The target was a C-type lectin domain-containing protein from Pancrustacea.

Target sequence: MRTLAALVLLTAYHASPGKTECGNCVDESLPELNKYSMPIFKFKEKKYYLGIFFKANWFRASQYCRYHGMHLASISSQEENDKLEETIRNYGYSYEHFWVSGTDLAEEGQFFWMSTGRPITFTNWNVGEPNNFKYENGEEENCLELWDRDGKGLKWNDSACSFETYFVCEATP

Starting nanobody, numbered sequentially along the chain: EVQLVESGGGVVQPGGSLRLSCVASRITGLRAYSAWYRQTPGNQRDWLATIDRSGKTYYADSVKGRFTVSRDNAKNTVYLQMNSLRPEDTALYYCRDEHRSYWGQGTLVTVSS

Here is the predicted structure of the unmutated complex.
């Protein structure tokens, strides 16, 4: 275990490590968080990390967020969605896809925020979504991503949980 | 991820037409969305057109009515038919298979007299 936080990450001293105690709790197979400028931002009481340094499937992205004391984000209002869109655009990632914690893996058609356990009450799906498209290999679309599909803003799409893309972490309160 | 190769760019006069092709490096069986983008020097990439999993198409206002995206799944190819070209359409054109491709080098379209 090498801790913390901050990454956490890997870092070198900063405890300088071997530096001191729990060292850092970062999986060394993942990018060191403090090696790069961290895209952290806030909306109201919530803090977010924009995971733009590597792509991961929904499970690995969830693992990454949890390992760093966060979780995949939930979105409760249009204003929150707009802040995410603005931030993604300002970093130059407007046409990319971003995992958030929504899923209907527990019961098809019943999306909820896995990270909080709460039902989804605000929605911002692209027109015609979720459609639970079934691929030739039998895989279905059970995970929620953010994507500006048609130039009309950052909206929601259901996608195969095995697909690798960017992601949004949210700090755990 | 799947590599995509764009082709069909070139020099054309205003009012002319070009058809761009985007061929996937291999058949994967997991085709989601395909889209076309373009970029001019010093600017971000602009989205132009998308074709979804069911074949429904979406267009940016700047190209609606002039550009048509289509797909031939048997050939693993996506097309962009560009008609009534204007000097402002001069750009490097990219295709993507949304969850499965890198940005490639693109194909250059130049519209000039």
């Amino acid at each position: 275990m090498r801790t913390l936080a901050a990454l956490v990450l890997l870092t070198a001293y900063h405890a300088s490590p071997g530096k001191t105690e729990c060292g850092n709790c970062v999986d060394e197979s993942l990018p060191e968080l403090n090696k790069y400028s961290m895209p952290i931002f806030k909306f109201k009481e919530k803090k977010y990390y924009l995971g733009i340094f590597f792509k991961a499937n929904w499970f690995r992205a969830s693992q990454y967020c949890r390992y760093h004391g966060m979780h995949l984000a939930s979105i409760s209002s249009q204003e929150e969605n707009d802040k995410l869109e603005e931030t993604i655009r300002n970093y130059g990632y407007s046409y990319e896809h971003f995992w958030v914690s929504g899923t209907d893996l527990a019961e098809e058609g019943q999306f909820f925020w896995m990270s909080t356990g709460r039902p989804i009450t605000f929605t911002n799906w692209n027109v015609g979504e979720p459609n639970n498209f079934k691929y030739e290999n039998g895989e279905e679309e059970n995970c929620l991503e953010l994507w500006d599909r048609d130039g009309k803003g950052l909206k929601w799409n259901d996608s195969a949980c095995s697909f690798e893309t960017y992601f949004v972490c949210e700090a755990t309160p | 991820e799947v590599q995509l190769v764009e082709s069909g760019g070139g020099v054309v006069q205003p009012g002319g037409s070009l058809r761009l092709s985007c061929v996937a490096s291999r058949i994967t069986g997991l085709r989601a969305y395909s889209a076309w983008y373009r970029q001019t020097p010093g600017n971000q990439r602009d989205w132009l057109a998308t074709i979804d999993r069911s074949g429904k198409t979406y267009y940016a206002d700047s190209v609606k009515g002039r550009f048509t995206v289509s797909r031939d799944n048997a050939k693993n190819t996506v097309y962009l038919q560009m008609n009534s070209l204007r000097p402002e359409d001069t750009a490097l054109y990219y295709c993507r298979d949304e969850h499965r491709s890198y940005w490639g080098q693109g194909t250059l379209v130049t519209v000039s007299s």

Binding was never measured; all structures and effects here came from a structure prediction model.

## Round 1: Gly29Val, His99Trp

Our model estimated that Gly29Val in CDR1 with His99Trp in CDR3 greatly diminished binding, leaving no reliable pose. His99 had hydrogen-bonded to target His97, Glu145 and Ser159, while Gly29 only grazed target Glu136. Tryptophan may have fitted poorly, but neither swap was isolated. The starting design remained the reference.

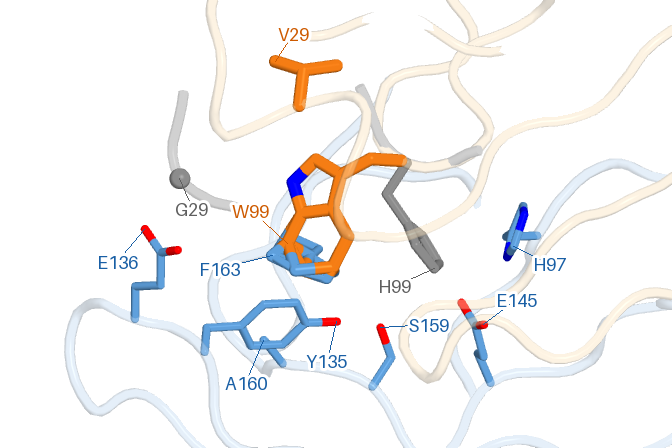
His99Trp and Gly29Val near target His97, Glu136 and Glu145, with old side chains gray, new ones orange and target residues blue. In every panel, a dashed line is a polar contact in that particular model; only those that persist from model to model count as bonds in the text.

## Round 2: Arg96Trp

The Arg96Trp variant's predicted affinity decreased. This CDR3 arginine, although close to the target's positive Lys55, had formed a salt bridge with target Glu96 and a hydrogen bond to the target's Tyr95 backbone. Tryptophan merely rested against target His97, and losing those polar links probably explained the drop.

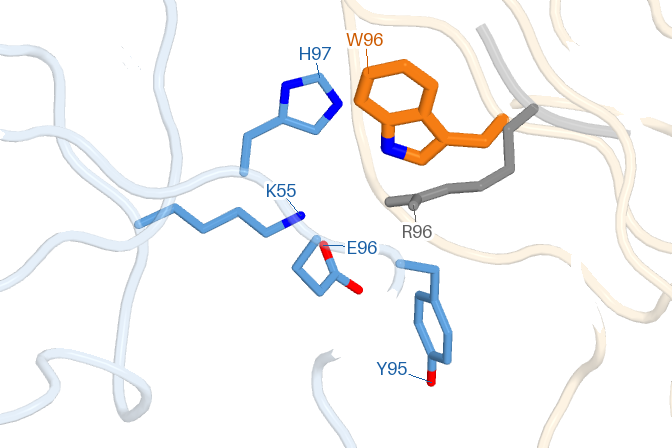
Arg96Trp beside target Lys55, Tyr95, Glu96 and His97.

## Round 3: Leu30Ile, Arg53Glu

Modelled together, Leu30Ile in CDR1 and Arg53Glu in CDR2 appeared to leave binding about the same. Glutamate gave up arginine's salt bridges to target Glu129 and Glu141 and put negative charge near Glu129, but still touched target Phe133. Either those bridges were worth little or Ile30's new contact with target Tyr135 compensated.

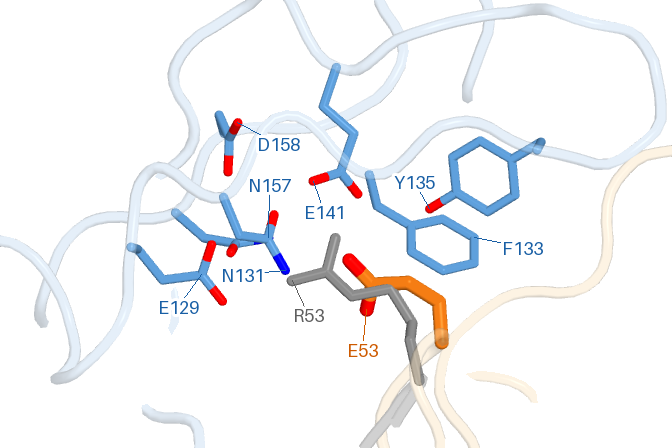
Arg53Glu among target Glu129, Phe133 and Glu141.

## Round 4: Tyr33Asp, Tyr58Arg

Judged against the reference, Tyr33Asp with Tyr58Arg conferred far weaker predicted binding and no trustworthy pose. Tyr33 in CDR1 had hydrogen-bonded to target Glu129 and lain against target Trp147 and Arg149. Tyr58 in CDR2 had covered target Arg149 and Asp150. Stripping both rings from around Arg149 may have been too much.

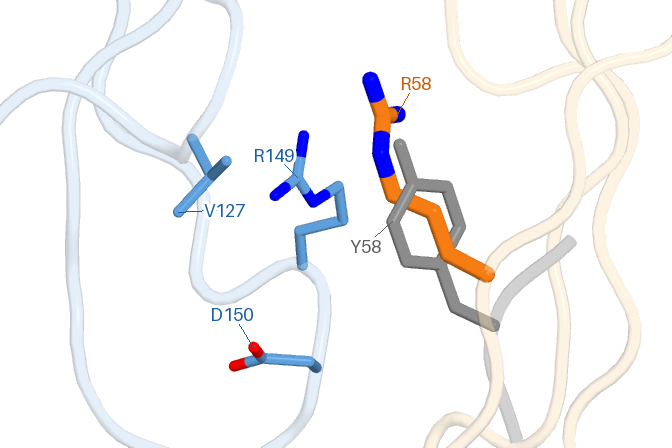
Tyr58Arg near target Arg149 and Asp150.

## Round 5: Tyr33Phe, Ser101Asp

With Tyr33Phe and Ser101Asp, the modelled hold on the target became much looser, and the binder could not be placed reliably. Phenylalanine lacked the hydroxyl that had reached target Glu129, and aspartate added charge at a CDR3 position just brushing target Lys55. These contacts hardly explained so large a loss.

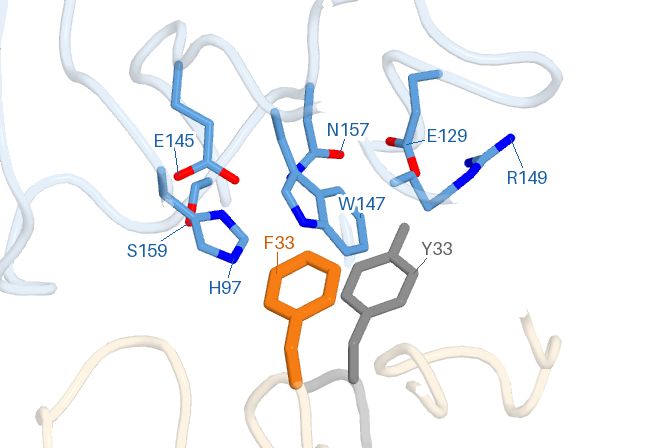
Tyr33Phe near target Glu129, Trp147 and Arg149.

## Round 6: Leu30Val, Tyr33Leu

Our model estimated that Leu30Val with Tyr33Leu diminished binding. Leu33 kept tyrosine's contact with target Trp147 but not those with Glu129 or Arg149, and Val30 held no lasting contact. The binder shifted, and its Arg53, Glu98 and His99 lost hydrogen bonds, which may have been the real cost.

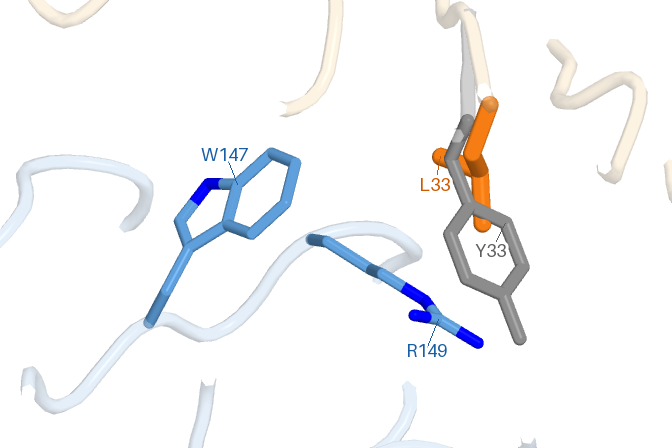
Tyr33Leu near target Trp147 and Arg149, with the old binder laid onto the new pose.

## Round 7: Ala32Trp, Arg96Val

The Ala32Trp, Arg96Val variant's predicted affinity fell steeply, and its pose was uncertain. Valine could not replace the salt bridge to target Glu96, echoing round 2. Tryptophan may also have crowded CDR1, where alanine had lightly touched target Tyr135.

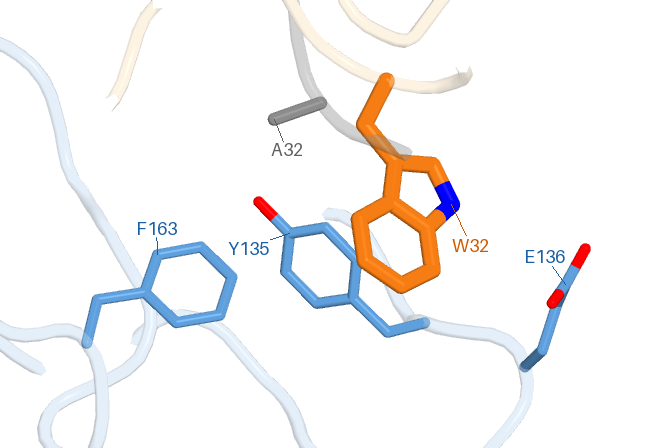
Ala32Trp near target Tyr135, Glu136 and Phe163.

## Round 8: Gly29Thr, His99Arg

Gly29Thr with His99Arg appeared to leave modelled binding essentially unaffected. Arginine suited the acidic surroundings, forming salt bridges with target Glu141 and Glu145 and hydrogen bonds to target Tyr135 and the Asp158 backbone. It gave up histidine's links to target His97, Ser159 and Phe163, apparently an even trade. Thr29 made no stable contact.

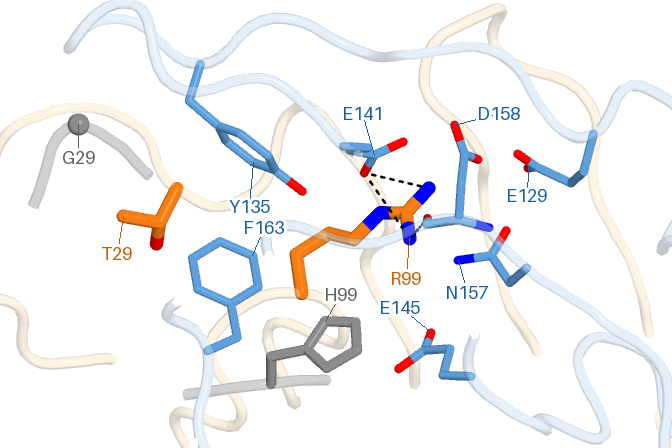
His99Arg and Gly29Thr near target Tyr135, Glu141, Glu145 and Asp158.

## Round 9: Ser34Ala

Against the reference, Ser34Ala conferred no real change in predicted binding. Neither side chain at this CDR1 position engaged the target, so the hydroxyl seemed dispensable. Binder Thr50 exchanged a hydrogen bond to the target's Arg149 backbone for contact with Trp147.

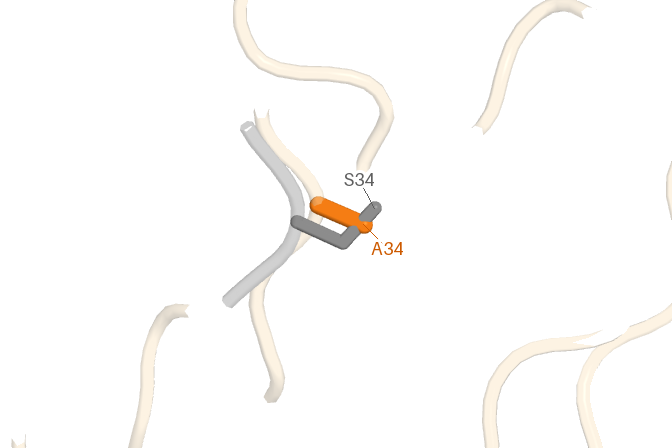
Ser34Ala, with no target residue close enough to draw.

## Round 10: Tyr33Glu

With Tyr33Glu, the computed hold was neither tighter nor looser. Glutamate still touched target Trp147, but lost the hydrogen bond to Glu129 and sat near the like-charged Glu141. New contacts from binder Leu30 and Thr50 may have compensated. Position 33 evidently did not require a ring.

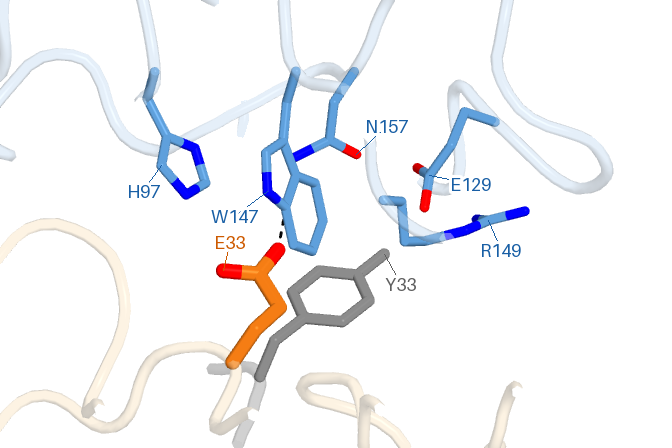
Tyr33Glu near target Glu129, Trp147 and Arg149.

## Round 11: Leu30Phe, Arg96Pro

Our model estimated that Leu30Phe with Arg96Pro sharply diminished binding, with no dependable pose. Proline removed the side chain that had linked to target Tyr95 and Glu96 and probably constrained the base of CDR3. Leu30 had only skimmed target Glu136, but its replacement could also have contributed.

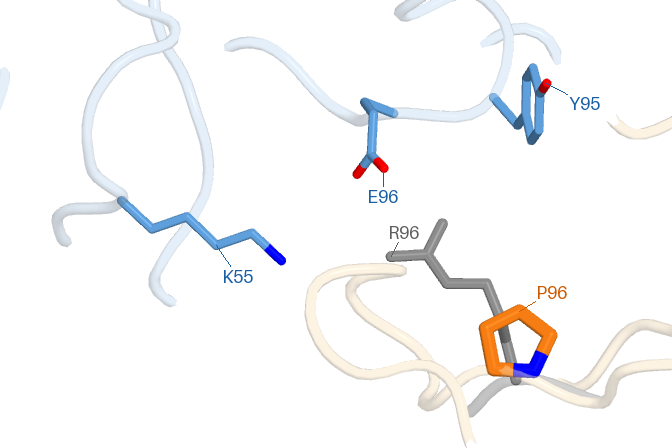
Arg96Pro near target Lys55, Tyr95 and Glu96, with the variant laid onto the earlier design's pose.

## Round 12: Gly29Leu, His99Pro

The Gly29Leu, His99Pro variant's predicted affinity increased, and it became the reference. Proline abandoned histidine's hydrogen bonds and nestled against target Tyr135 and Phe163, aromatic rings that suit its nonpolar ring. Leu29 made no steady contact, but nearby Thr28 and Tyr33 gained hydrogen bonds to target Glu136 and Arg149, respectively. Both swaps restrict the backbone, so either might have helped shape its loop.

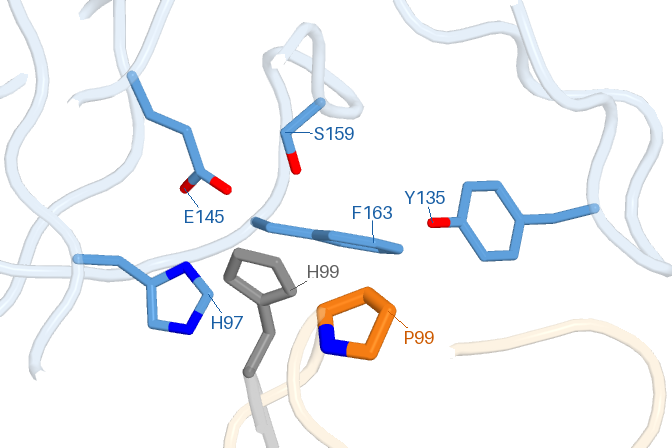
His99Pro near target His97, Tyr135, Glu145 and Phe163.

## Round 13: Arg53Tyr

Modelled alone, Arg53Tyr appeared to enhance binding and was carried forward. Arginine had bridged to target Glu141 and hydrogen-bonded to target Tyr135. Tyrosine instead lay against target Asn131 while keeping the Phe133 contact. In line with round 3, covering this target loop seemed more useful than pairing charges.

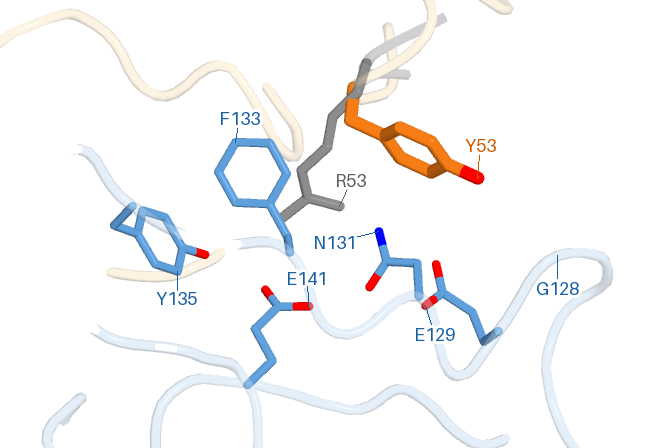
Arg53Tyr beside target Asn131, Phe133 and Glu141.

## Round 14: Tyr33Asn, Thr57Ala

Judged against the new reference, Tyr33Asn with Thr57Ala conferred improved predicted binding, and both swaps were kept. Asparagine retained only the contact with target Trp147, giving up hydrogen bonds to Glu129 and Arg149. Binder Asp52 now formed a salt bridge with that arginine, while Thr50 bonded to its backbone and touched Trp147. The smaller residue may have let CDR2 settle in, though Thr57Ala, in CDR2 but without target contact, could share the credit.

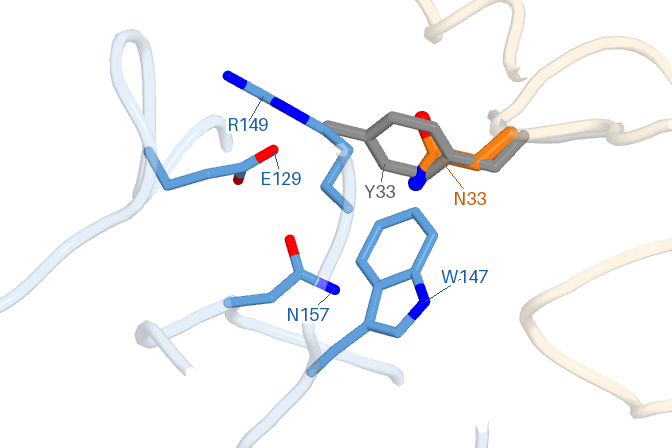
Tyr33Asn near target Glu129, Trp147 and Arg149.

## Round 15: Leu30Phe, Asn33Tyr

With Leu30Phe and Asn33Tyr, the predicted hold became looser. Tyrosine recovered its hydrogen bonds to target Glu129 and Arg149, yet binder Ala32 left target Phe133 and Tyr135, and Thr50 left Trp147. Phe30 found no steady partner, and the pairing left the cause open.

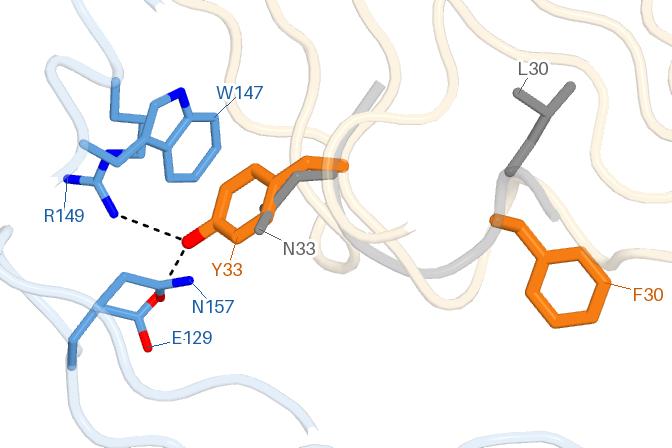
Asn33Tyr and Leu30Phe, with target Glu129, Trp147 and Arg149.

## Round 16: Tyr53Met, Arg100Lys

Our model estimated that Tyr53Met with Arg100Lys greatly diminished binding. Methionine kept target Phe133 but lost Asn131 and a hydrogen bond that tyrosine had been making to the target's Gly128 backbone. In CDR3, lysine kept target Phe163 but lost Tyr135. Both swaps replaced flat groups with flexible chains, which probably covered this surface less well.

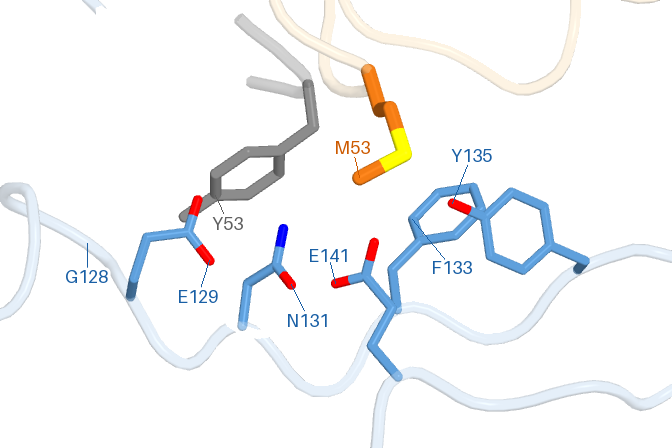
Tyr53Met near target Gly128, Asn131 and Phe133.

## Round 17: Leu30Phe

The Leu30Phe variant's predicted affinity decreased. Leucine had no stable target contact and phenylalanine only grazed target Phe133, so the effect looked indirect. Binder Ala32 again lost target Phe133 and Tyr135, and Tyr53 lost Phe133. This swap alone could therefore have accounted for the decline in round 15.

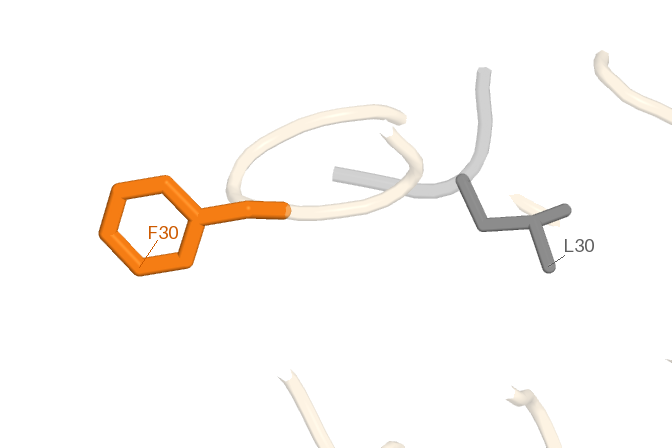
Leu30Phe, with the old binder laid onto the new pose and no target residue close enough to draw.

## Round 18: Leu30Phe, Ser34Ala

Modelled together, Leu30Phe and Ser34Ala appeared to leave binding about level with the reference, which stayed in place. Neither position engaged the target before or after. Alanine seemed to offset the cost of phenylalanine, but the contacts did not show how.

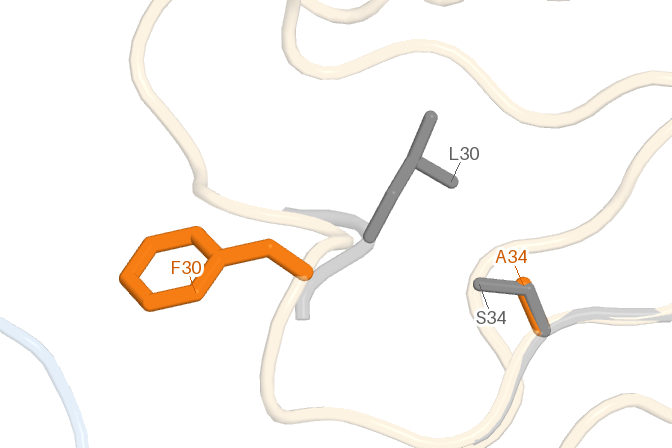
Leu30Phe and Ser34Ala, with the old binder laid onto the new pose and no target residue close enough to draw.

## The final design and what the predictions favored

The best design came from round 14 and carried Gly29Leu, Tyr33Asn, Arg53Tyr, Thr57Ala and His99Pro. It had a confidently modelled interface and was predicted to bind far better than the start.

Final sequence: EVQLVESGGGVVQPGGSLRLSCVASRITLLRANSAWYRQTPGNQRDWLATIDYSGKAYYADSVKGRFTVSRDNAKNTVYLQMNSLRPEDTALYYCRDEPRSYWGQGTLVTVSS

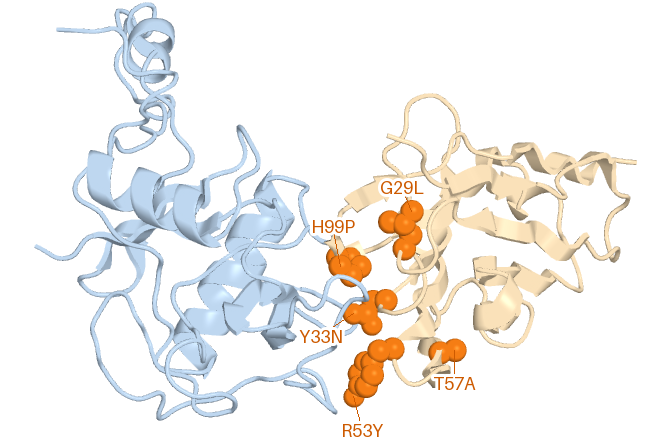
The final complex, with the target pale blue, the binder pale orange and the changed side chains as orange spheres.

The predictions favored covering the target's exposed aromatic residues. Binder Tyr53 lay on Asn131 and Phe133, and was the only swap to improve predicted binding by itself. Small Ala32 fitted against Phe133 and Tyr135, Pro99 against Phe163, and Arg100 against Tyr135 and Phe163. At binder position 33, every side chain with a reliable pose touched target Trp147, and compact, neutral asparagine sufficed.

They also favored a few well-placed polar links. Binder Arg96 paired with target Glu96, and every variant lacking it fared worse. Binder Glu98 hydrogen-bonded to target His97, while Thr50, Asp52 and Tyr58 surrounded target Arg149. Framework Tyr37 and Trp47 added aromatic contact with target Tyr95, though neither was varied.

The changes to avoid were replacing Arg96 and introducing Phe30 on its own. Tryptophan at 32 or 99, arginine at 58, aspartate at 101, methionine at 53 and lysine at 100 were suspect, but were seen only in pairs. Extra salt bridges or hydrogen bonds did not by themselves mean better predicted binding, since each step forward gave some up.